A binder at this site must cover exposed leucine and tyrosine side chains on the target's helices while satisfying the charged residues among them and the polar groups of neighboring loops. The target is a SMODS-associated and fused to various effectors domain-containing protein from Pseudomonadaceae, and the binder is a 120-residue nanobody.

Target sequence: MKTEPVINLTKFKVTPELASFGVHDLSNWKEFQEIRSLLYYPDPPNREQIAQRVERLTAIALREAKKTGSTQVLVSCPPWMLSPLCKELLYLNMQPVVTFTKSNNDKGVTVISLVNAA

Starting nanobody: QVQLVESGGALVQPGGSLRLSCAASGFTVSDYVMSWYRQAPGKEREWVAAISKGRSSASYEDSVKGRFTISRDDARNTVYLQMNSLKPEDTAVYYCARTDRINNKFYDYWGQGTQVTVSS

The predicted pose of the binder on its target:
């Protein structure tokens, strides 16, 4: 069974578990490093900062999508970014997804599926 | 029938400007993601710019950001690419495309392309 490819737009490298759902790391390592700073807010954000970072994240995702044919994007971001990021991804024909996880009695979490974030 | 016709390509000097046009028929451009791509001799086609459905945002490849602007005229059902500060590296055939997403796959409808040459 083949899984549909999913772009990793999170700050973490793809684990074997996530890879089993079709998630793949960005082909450009510099853009992957940039994502870490785009998702990091040491101080309360303003709307302009959020908008600029959403624009850059979306551009990274679109470039990877056009290179690889992937149309799904795994997101994991601060709550104040989620709505605007998902909105912009959808407007550019990309489907934002998030993980659905279950706890294993404090032994950790298991990813059960990817679900649409919007 | 879906049809995309690019125009406006020309020979220009470095630092010059051009505006490319993409006249669309058979669909309304504001209902779709519209993109510009380019292909230089001996290279793979690369994405240049995209404009979202409606007029909410535009996105650009890093090498053209700040120099190129994608826009849309709904009354003329036409997409534009304004290219400023042109460089020899911008020499390519430029293609307009409509991108659909069906079952999580992209499907592109391509125009015929228009040649842009930046040379002294």
């Amino acid at each position: 069974m083949k899984t549909e490819p999913v772009i990793n737009l999170t700050k973490f490298k793809v684990t074997p578990e996530l890879a089993s759902f079709g998630v793949h790391d960005l082909s450009n390592w510099k853009e992957f490093q940039e994502i870490r700073s785009l998702l990091y807010y040491p101080d309360p954000p303003n709307r302009e900062q959020i908008a600029q970072r959403v624009e850059r994240l979306t551009a990274i995702a679109l470039r990877e999508a056009k290179k690889t044919g992937s149309t799904q994007v795994l997101v994991s971001c601060p709550p104040w970014m989620l709505s605007p990021l998902c909105k912009e991804l959808l407007y550019l024909n990309m489907q934002p997804v998030v993980t659905f996880t279950k706890s294993n009695n404090d032994k950790g979490v298991t990813v059960i599926s990817l679900v649409n974030a919007a | 029938q879906v049809q995309l016709v690019e125009s406006g390509g020309a020979l220009v000097q470095p630092g010059g400007s051009l505006r490319l046009s993409c006249a669309a028929s058979g669909f309304t451009v504001s209902d779709y993601v519209m993109s510009w791509y380019r292909q230089a001799p001996g290279k793979e086609r690369e994405w240049v710019a995209a404009i979202s459905k409606g007029r909410s945002s535009a996105s650009y490849e890093d090498s053209v950001k700040g120099r190129f602007t994608i826009s849309r005229d709904d009354a003329r059902n036409t997409v534009y690419l304004q290219m400023n500060s042109l460089k020899p590296e911008d020499t390519a055939v430029y293609y307009c495309a409509r991108t659909d997403r069906i079952n999580n796959k992209f499907y592109d409808y391509w125009g015929q392309g228009t040649q842009v040459t930046v040379s002294s």

All structures are model-generated, and effects on binding are predicted from them rather than measured. Numbering runs sequentially along each chain, without an antibody scheme.

Initially, the nanobody's CDR1 and CDR2 loops meet target Glu88 and Tyr91 to Asn93, framework Trp47 rests against target Leu62, Arg63 and Lys66, and CDR3 reaches target Thr71. Each candidate derives from the parent sequence, the best design so far, and its substitutions carry forward only if it scores higher.

## Candidate 1

Val33 to Thr, Ser56 to Pro, Ser59 to Met and Phe106 to Pro together score below the parent sequence. No reliable binding pose emerges. CDR3's Phe106 originally lies against target Ala65, Lys66, Thr71 and Asn93, a surface proline probably cannot cover, although the CDR1 and CDR2 substitutions may also contribute.

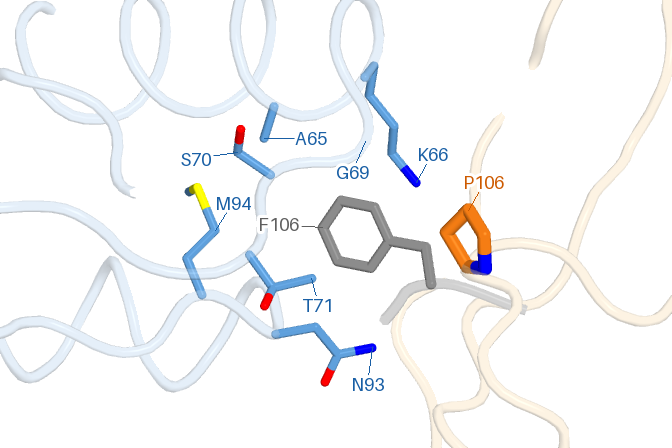
Phe106 to Pro, overlaid on the earlier pose near target Ala65, Lys66 and Thr71, with the old side chain gray, the new one orange and target residues blue. The close-ups each come from a single predicted structure, whose polar contacts are dashed; the text follows the consensus of the predictions, so the two can differ.

## Candidate 2

Ser57 to Thr in CDR2 is predicted to be tolerated, scoring about level with the parent sequence, which stays. Threonine preserves the hydroxyl group and the hydrogen bond to target Glu88, adding some packing there. Elsewhere, binder Asp108 gains a salt bridge to target Lys66, while binder Asn104 loses its packing against target Gln72.

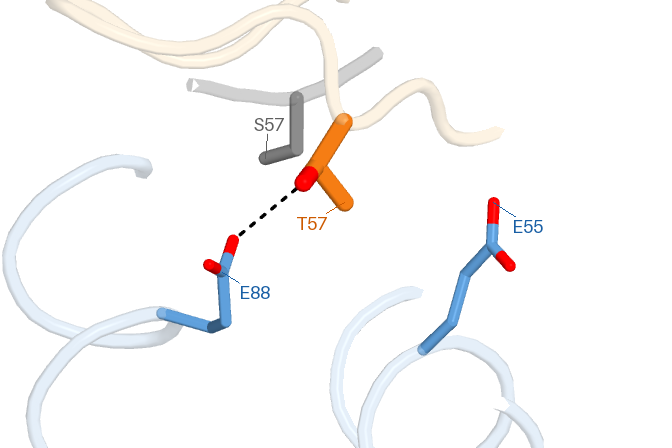
Ser57 to Thr beside target Glu55 and Glu88.

## Candidate 3

Ala50 to Trp in CDR2 with Asn104 to Gln in CDR3 underperforms in silico. The model cannot place this candidate confidently. Ala50 only grazes target Leu62 and Leu92, but tryptophan may be too large for that space. Lengthening Asn104 could also disturb its contacts with target Thr71 and Gln72.

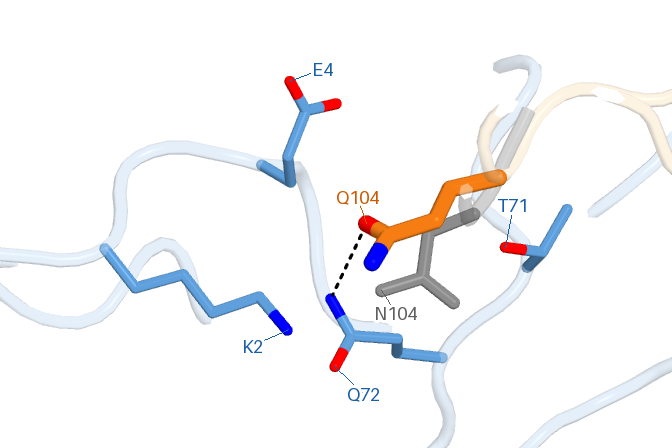
Asn104 to Gln near target Glu4, Thr71 and Gln72.

## Candidate 4

Combining Ile51 to Val in CDR2 with Phe106 to Pro is disfavored by the calculation. The pose is again uncertain. Ile51 makes only marginal contact with target Leu92, so suspicion falls on losing the aromatic ring and constraining CDR3, though neither substitution is isolated.

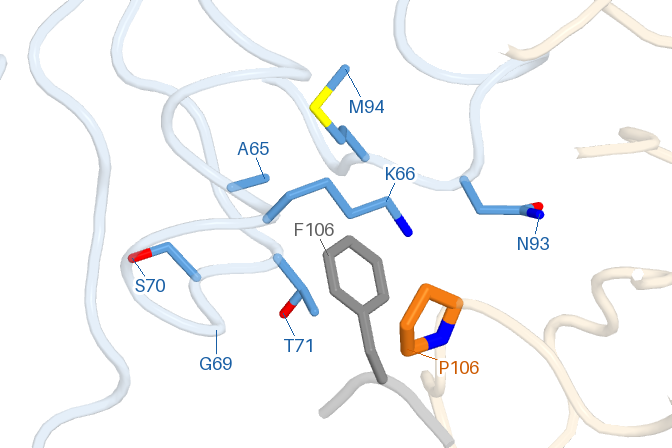
Phe106 to Pro among target Ala65, Lys66, Thr71 and Asn93.

## Candidate 5

Gly54 to Pro comes out behind in the prediction. This CDR2 glycine has no persistent target contact and the candidate has no dependable pose, so contacts offer no explanation. Proline's restricted backbone may fit poorly in the loop as it stands.

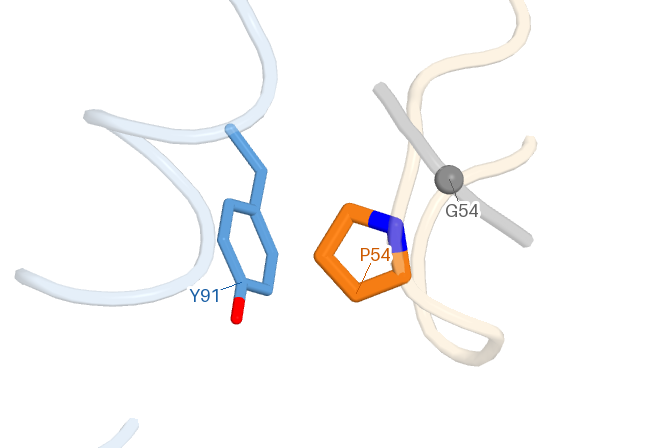
Gly54 to Pro, overlaid on the earlier pose beside target Tyr91.

## Candidate 6

Lys53 to Ile and Ser57 to Leu, both in CDR2, are jointly predicted to be damaging. In the parent sequence, Lys53 hydrogen-bonds to target Asn93 and, backbone to backbone, to target Tyr91, while Ser57 bonds to target Glu88. The hydrocarbon replacements offer no side-chain hydrogen bonds, but without a trustworthy pose the cause remains unclear.

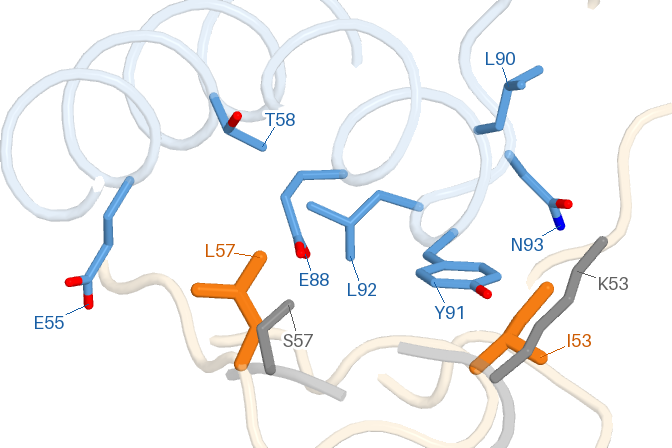
Lys53 to Ile and Ser57 to Leu near target Glu88, Tyr91 and Asn93.

## Candidate 7

Arg101 to Pro in CDR3 scores below the parent sequence. Arginine lies along target Thr71, Asn93 and Gln95, whereas the proline candidate finds no convincing pose. In this version of the loop, a short, rigid residue may be hard to accommodate.

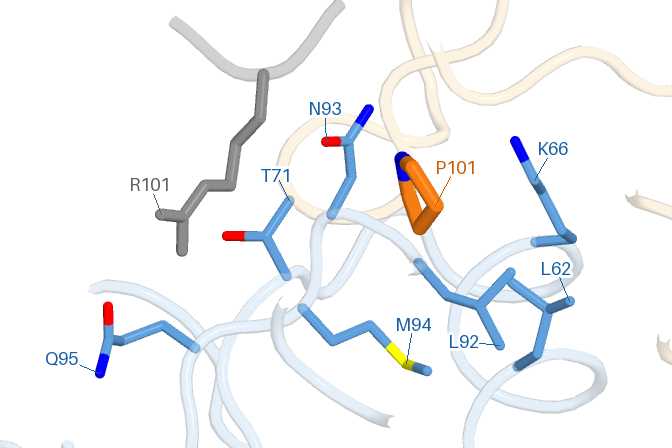
Arg101 to Pro, overlaid on the earlier pose near target Thr71, Asn93 and Gln95.

## Candidate 8

With Val33 to His in CDR1 and Ser57 to Phe, the nanobody underperforms in silico. Its placement is unresolved. Rings may crowd positions where compact valine meets target Leu92 and Asn93 and serine hydrogen-bonds to target Glu88.

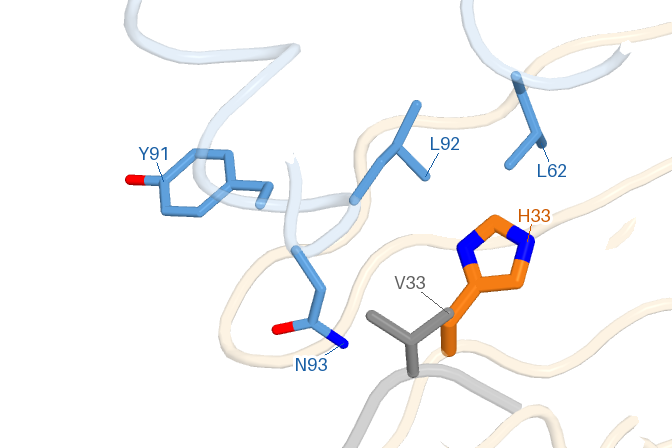
Val33 to His near target Leu62, Leu92 and Asn93.

## Candidate 9

Asp31 to Asn, Ser52 to Ala, Gly54 to Pro and Thr99 to Ser together come out ahead in the prediction, giving a new parent sequence. In CDR2, Ala52 keeps the packing against target Tyr91 and Leu92, and Pro54 adds contact with that tyrosine. In CDR3, Ser99 retains a backbone hydrogen bond to target Asn93 and gains a bond to target Lys66. CDR1 position 31 still lacks a stable contact. Since Pro54 alone is disfavored, its effect apparently depends on its companions.

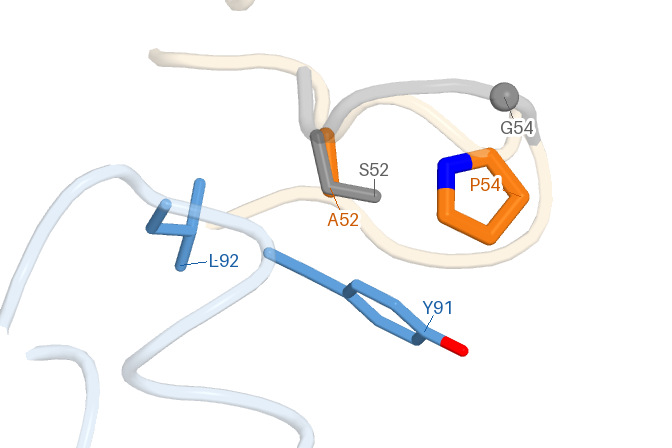
Ser52 to Ala and Gly54 to Pro beside target Tyr91 and Leu92.

## Candidate 10

Ser57 to Thr paired with Lys105 to Arg in CDR3 is disfavored by the calculation. Thr57 maintains the hydrogen bond to target Glu88. Arg105 merely brushes target Thr71, as lysine does, and also Gly69. Other binder residues gain contacts, so the modelled interface does not explain the decline.

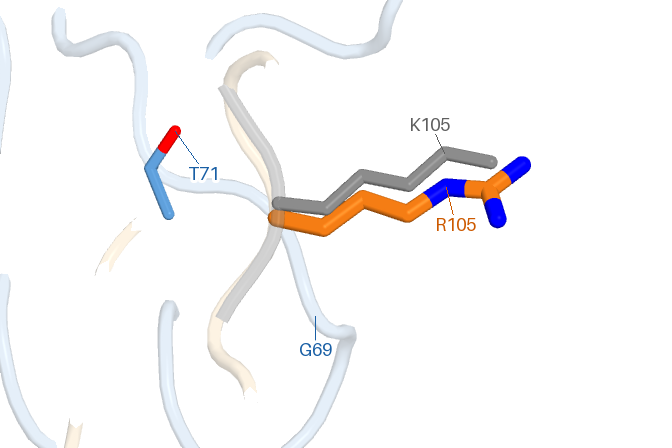
Lys105 to Arg near target Gly69 and Thr71.

## Candidate 11

Lys53 to Gly with Ser57 to Thr outperforms the parent sequence in silico, and both are retained. The hydrogen bonds from these positions to target Asn93 and Glu88 disappear, and Thr57 settles against target Ala59 and Leu92. Binder Val33 leaves target Leu92 and Asn93 for Leu62, where binder Ala50 also gains contact and Trp47 loses it. Binder Ser35 now hydrogen-bonds to target Lys66. Glycine may let the interface reseat, since Thr57 alone was neutral earlier.

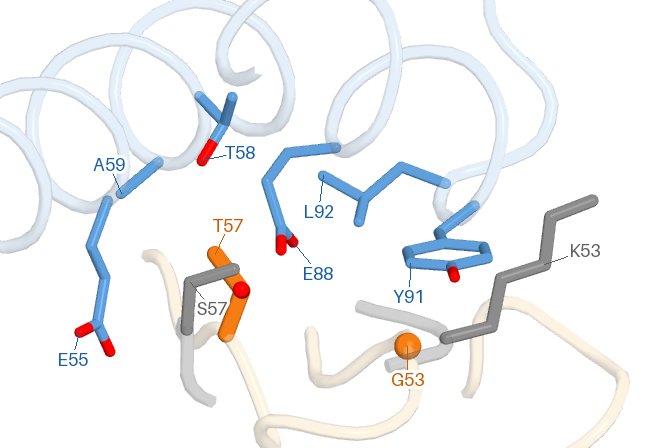
Lys53 to Gly and Ser57 to Thr near target Ala59, Glu88 and Leu92, with the old binder overlaid on the new pose.

## Candidate 12

Ser56 to Asn, Ser99 to Thr, Arg101 to Val and Asn103 to Gly together score far below the parent sequence. CDR2 position 56 remains unengaged. In CDR3, Thr99 still bonds to target Lys66, Val101 still meets target Thr71 and Asn93, and Gly103 loses only a glancing contact with target Glu4. Binder Tyr60 loses a backbone hydrogen bond to target Arg63, but these differences hardly explain so large a drop.

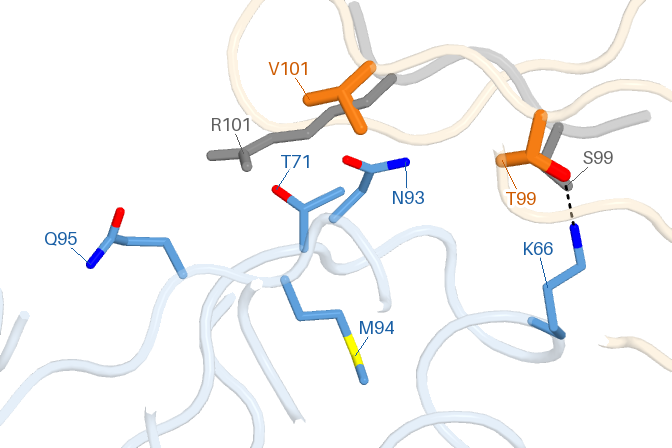
Arg101 to Val and Ser99 to Thr near target Lys66, Thr71 and Asn93.

## Candidate 13

Val33 to Arg with Asp108 to Gln is predicted to be damaging. The pose changes, with Arg33 against target Tyr91 instead of Leu62, and neutral Gln108 in CDR3 forfeits the salt bridge to target Lys66. Either the lost hydrophobic fit or the lost charge pairing could be responsible.

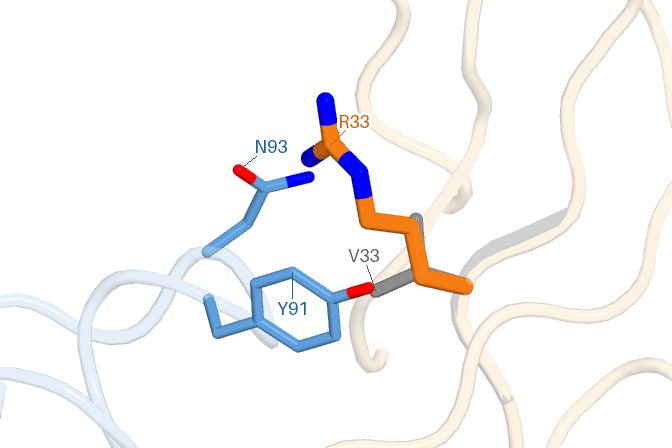
Val33 to Arg near target Tyr91 and Asn93, with the old binder overlaid on the new pose.

## Candidate 14

Val33 to Leu, Gly53 to Arg, Phe106 to Tyr and Asp108 to Glu come out far behind in the prediction. Glu108 preserves the salt bridge, but Leu33 meets target Leu92 instead of Leu62, and Arg53 only skims target Tyr91. Tyr106 keeps target Thr71 while losing Ala65, Met94 and a backbone hydrogen bond with Gly69. Binder Arg55 also loses its salt bridge to target Glu88. Every replacement is larger, suggesting that added bulk disrupts the fit.

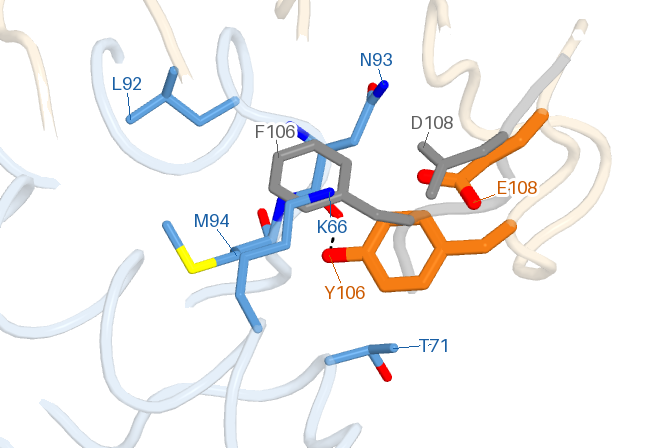
Phe106 to Tyr and Asp108 to Glu near target Lys66, Thr71 and Met94, with the old binder overlaid on the new pose.

## Candidate 15

Lys105 to Arg alone is predicted to be advantageous and enters the parent sequence. Arginine keeps lysine's contact with target Pro5, adds packing against target Gly69 and hydrogen-bonds to the backbone of target Thr68. Its broad guanidinium group suits backbone carbonyls. That bond is absent in candidate 10, suggesting that the reseated interface brings it within reach.

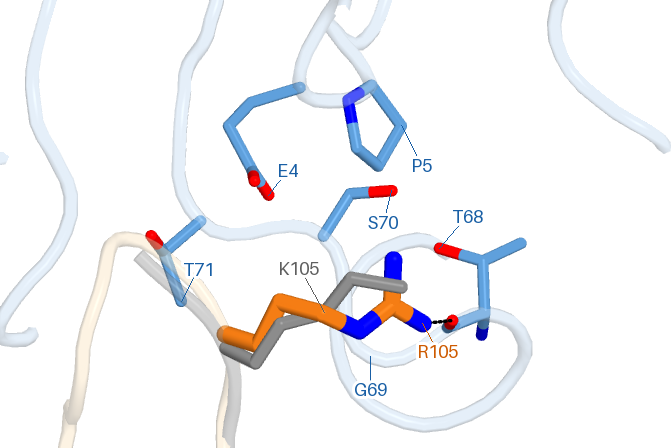
Lys105 to Arg near target Pro5, Thr68 and Gly69.

## Candidate 16

Arg101 to Pro with Asn103 to Gly is favored by the calculation, and both carry forward. Pro101 keeps contact with target Asn93 but releases Thr71, which gains a hydrogen bond with the binder's Gly103 backbone. Binder Asn31 and Asn104 add hydrogen bonds to target Asn93 and Gln72, respectively. Each substitution appears earlier in a disfavored candidate, so glycine's flexibility may complement proline's rigidity in this setting.

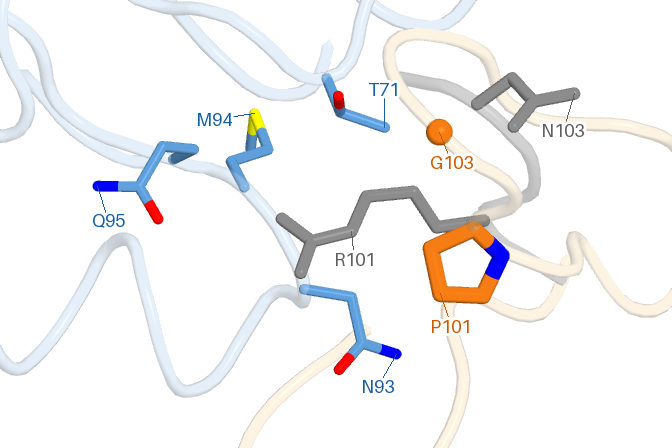
Arg101 to Pro and Asn103 to Gly near target Thr71 and Asn93.

## The resulting interface

Candidate 16 is the best design overall, scoring far above the starting nanobody with a confidently predicted interface. It carries Asn31, Ala52, Gly53, Pro54, Thr57, Ser99, Pro101, Gly103 and Arg105.

Final sequence: QVQLVESGGALVQPGGSLRLSCAASGFTVSNYVMSWYRQAPGKEREWVAAIAGPRSTASYEDSVKGRFTISRDDARNTVYLQMNSLKPEDTAVYYCARSDPIGNRFYDYWGQGTQVTVSS

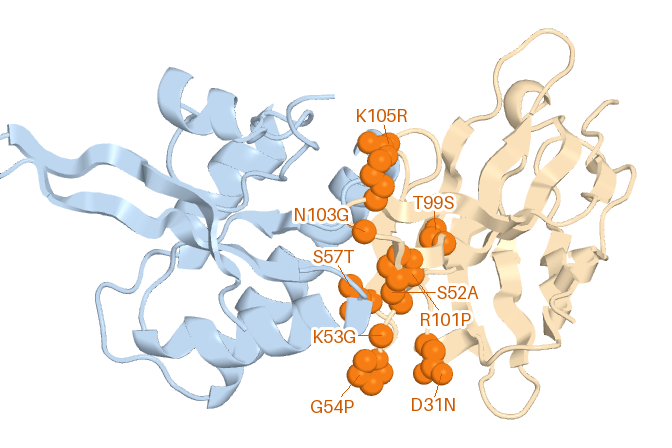
The final complex, with the target pale blue, the binder pale orange and side chains that differ from the start as orange spheres.

The predictions favor surrounding target Lys66 with hydroxyl groups from binder Ser35, Tyr37 and Ser99, plus a carboxylate at binder position 108. Compact binder residues Val33, Ala50, Ala52 and Pro54 cover target Leu62, Leu92 and Tyr91, flanked by salt bridges from binder Arg55 and Asp62 to target Glu88 and Arg63.

Along the target stretch from Thr68 to Gln72, they favor a CDR3 that offers backbone hydrogen bonds through Gly103, Asn104 and Phe106, a phenyl ring against target Ala65 and Met94, and Arg105 reaching target Thr68 and Glu4. They disfavor candidates that replace binder Phe106, neutralize Asp108 or put bulky residues at positions 33, 50, 53 and 57, although that evidence comes from combined substitutions. Proline at binder position 54 or 101 is favored only alongside other changes.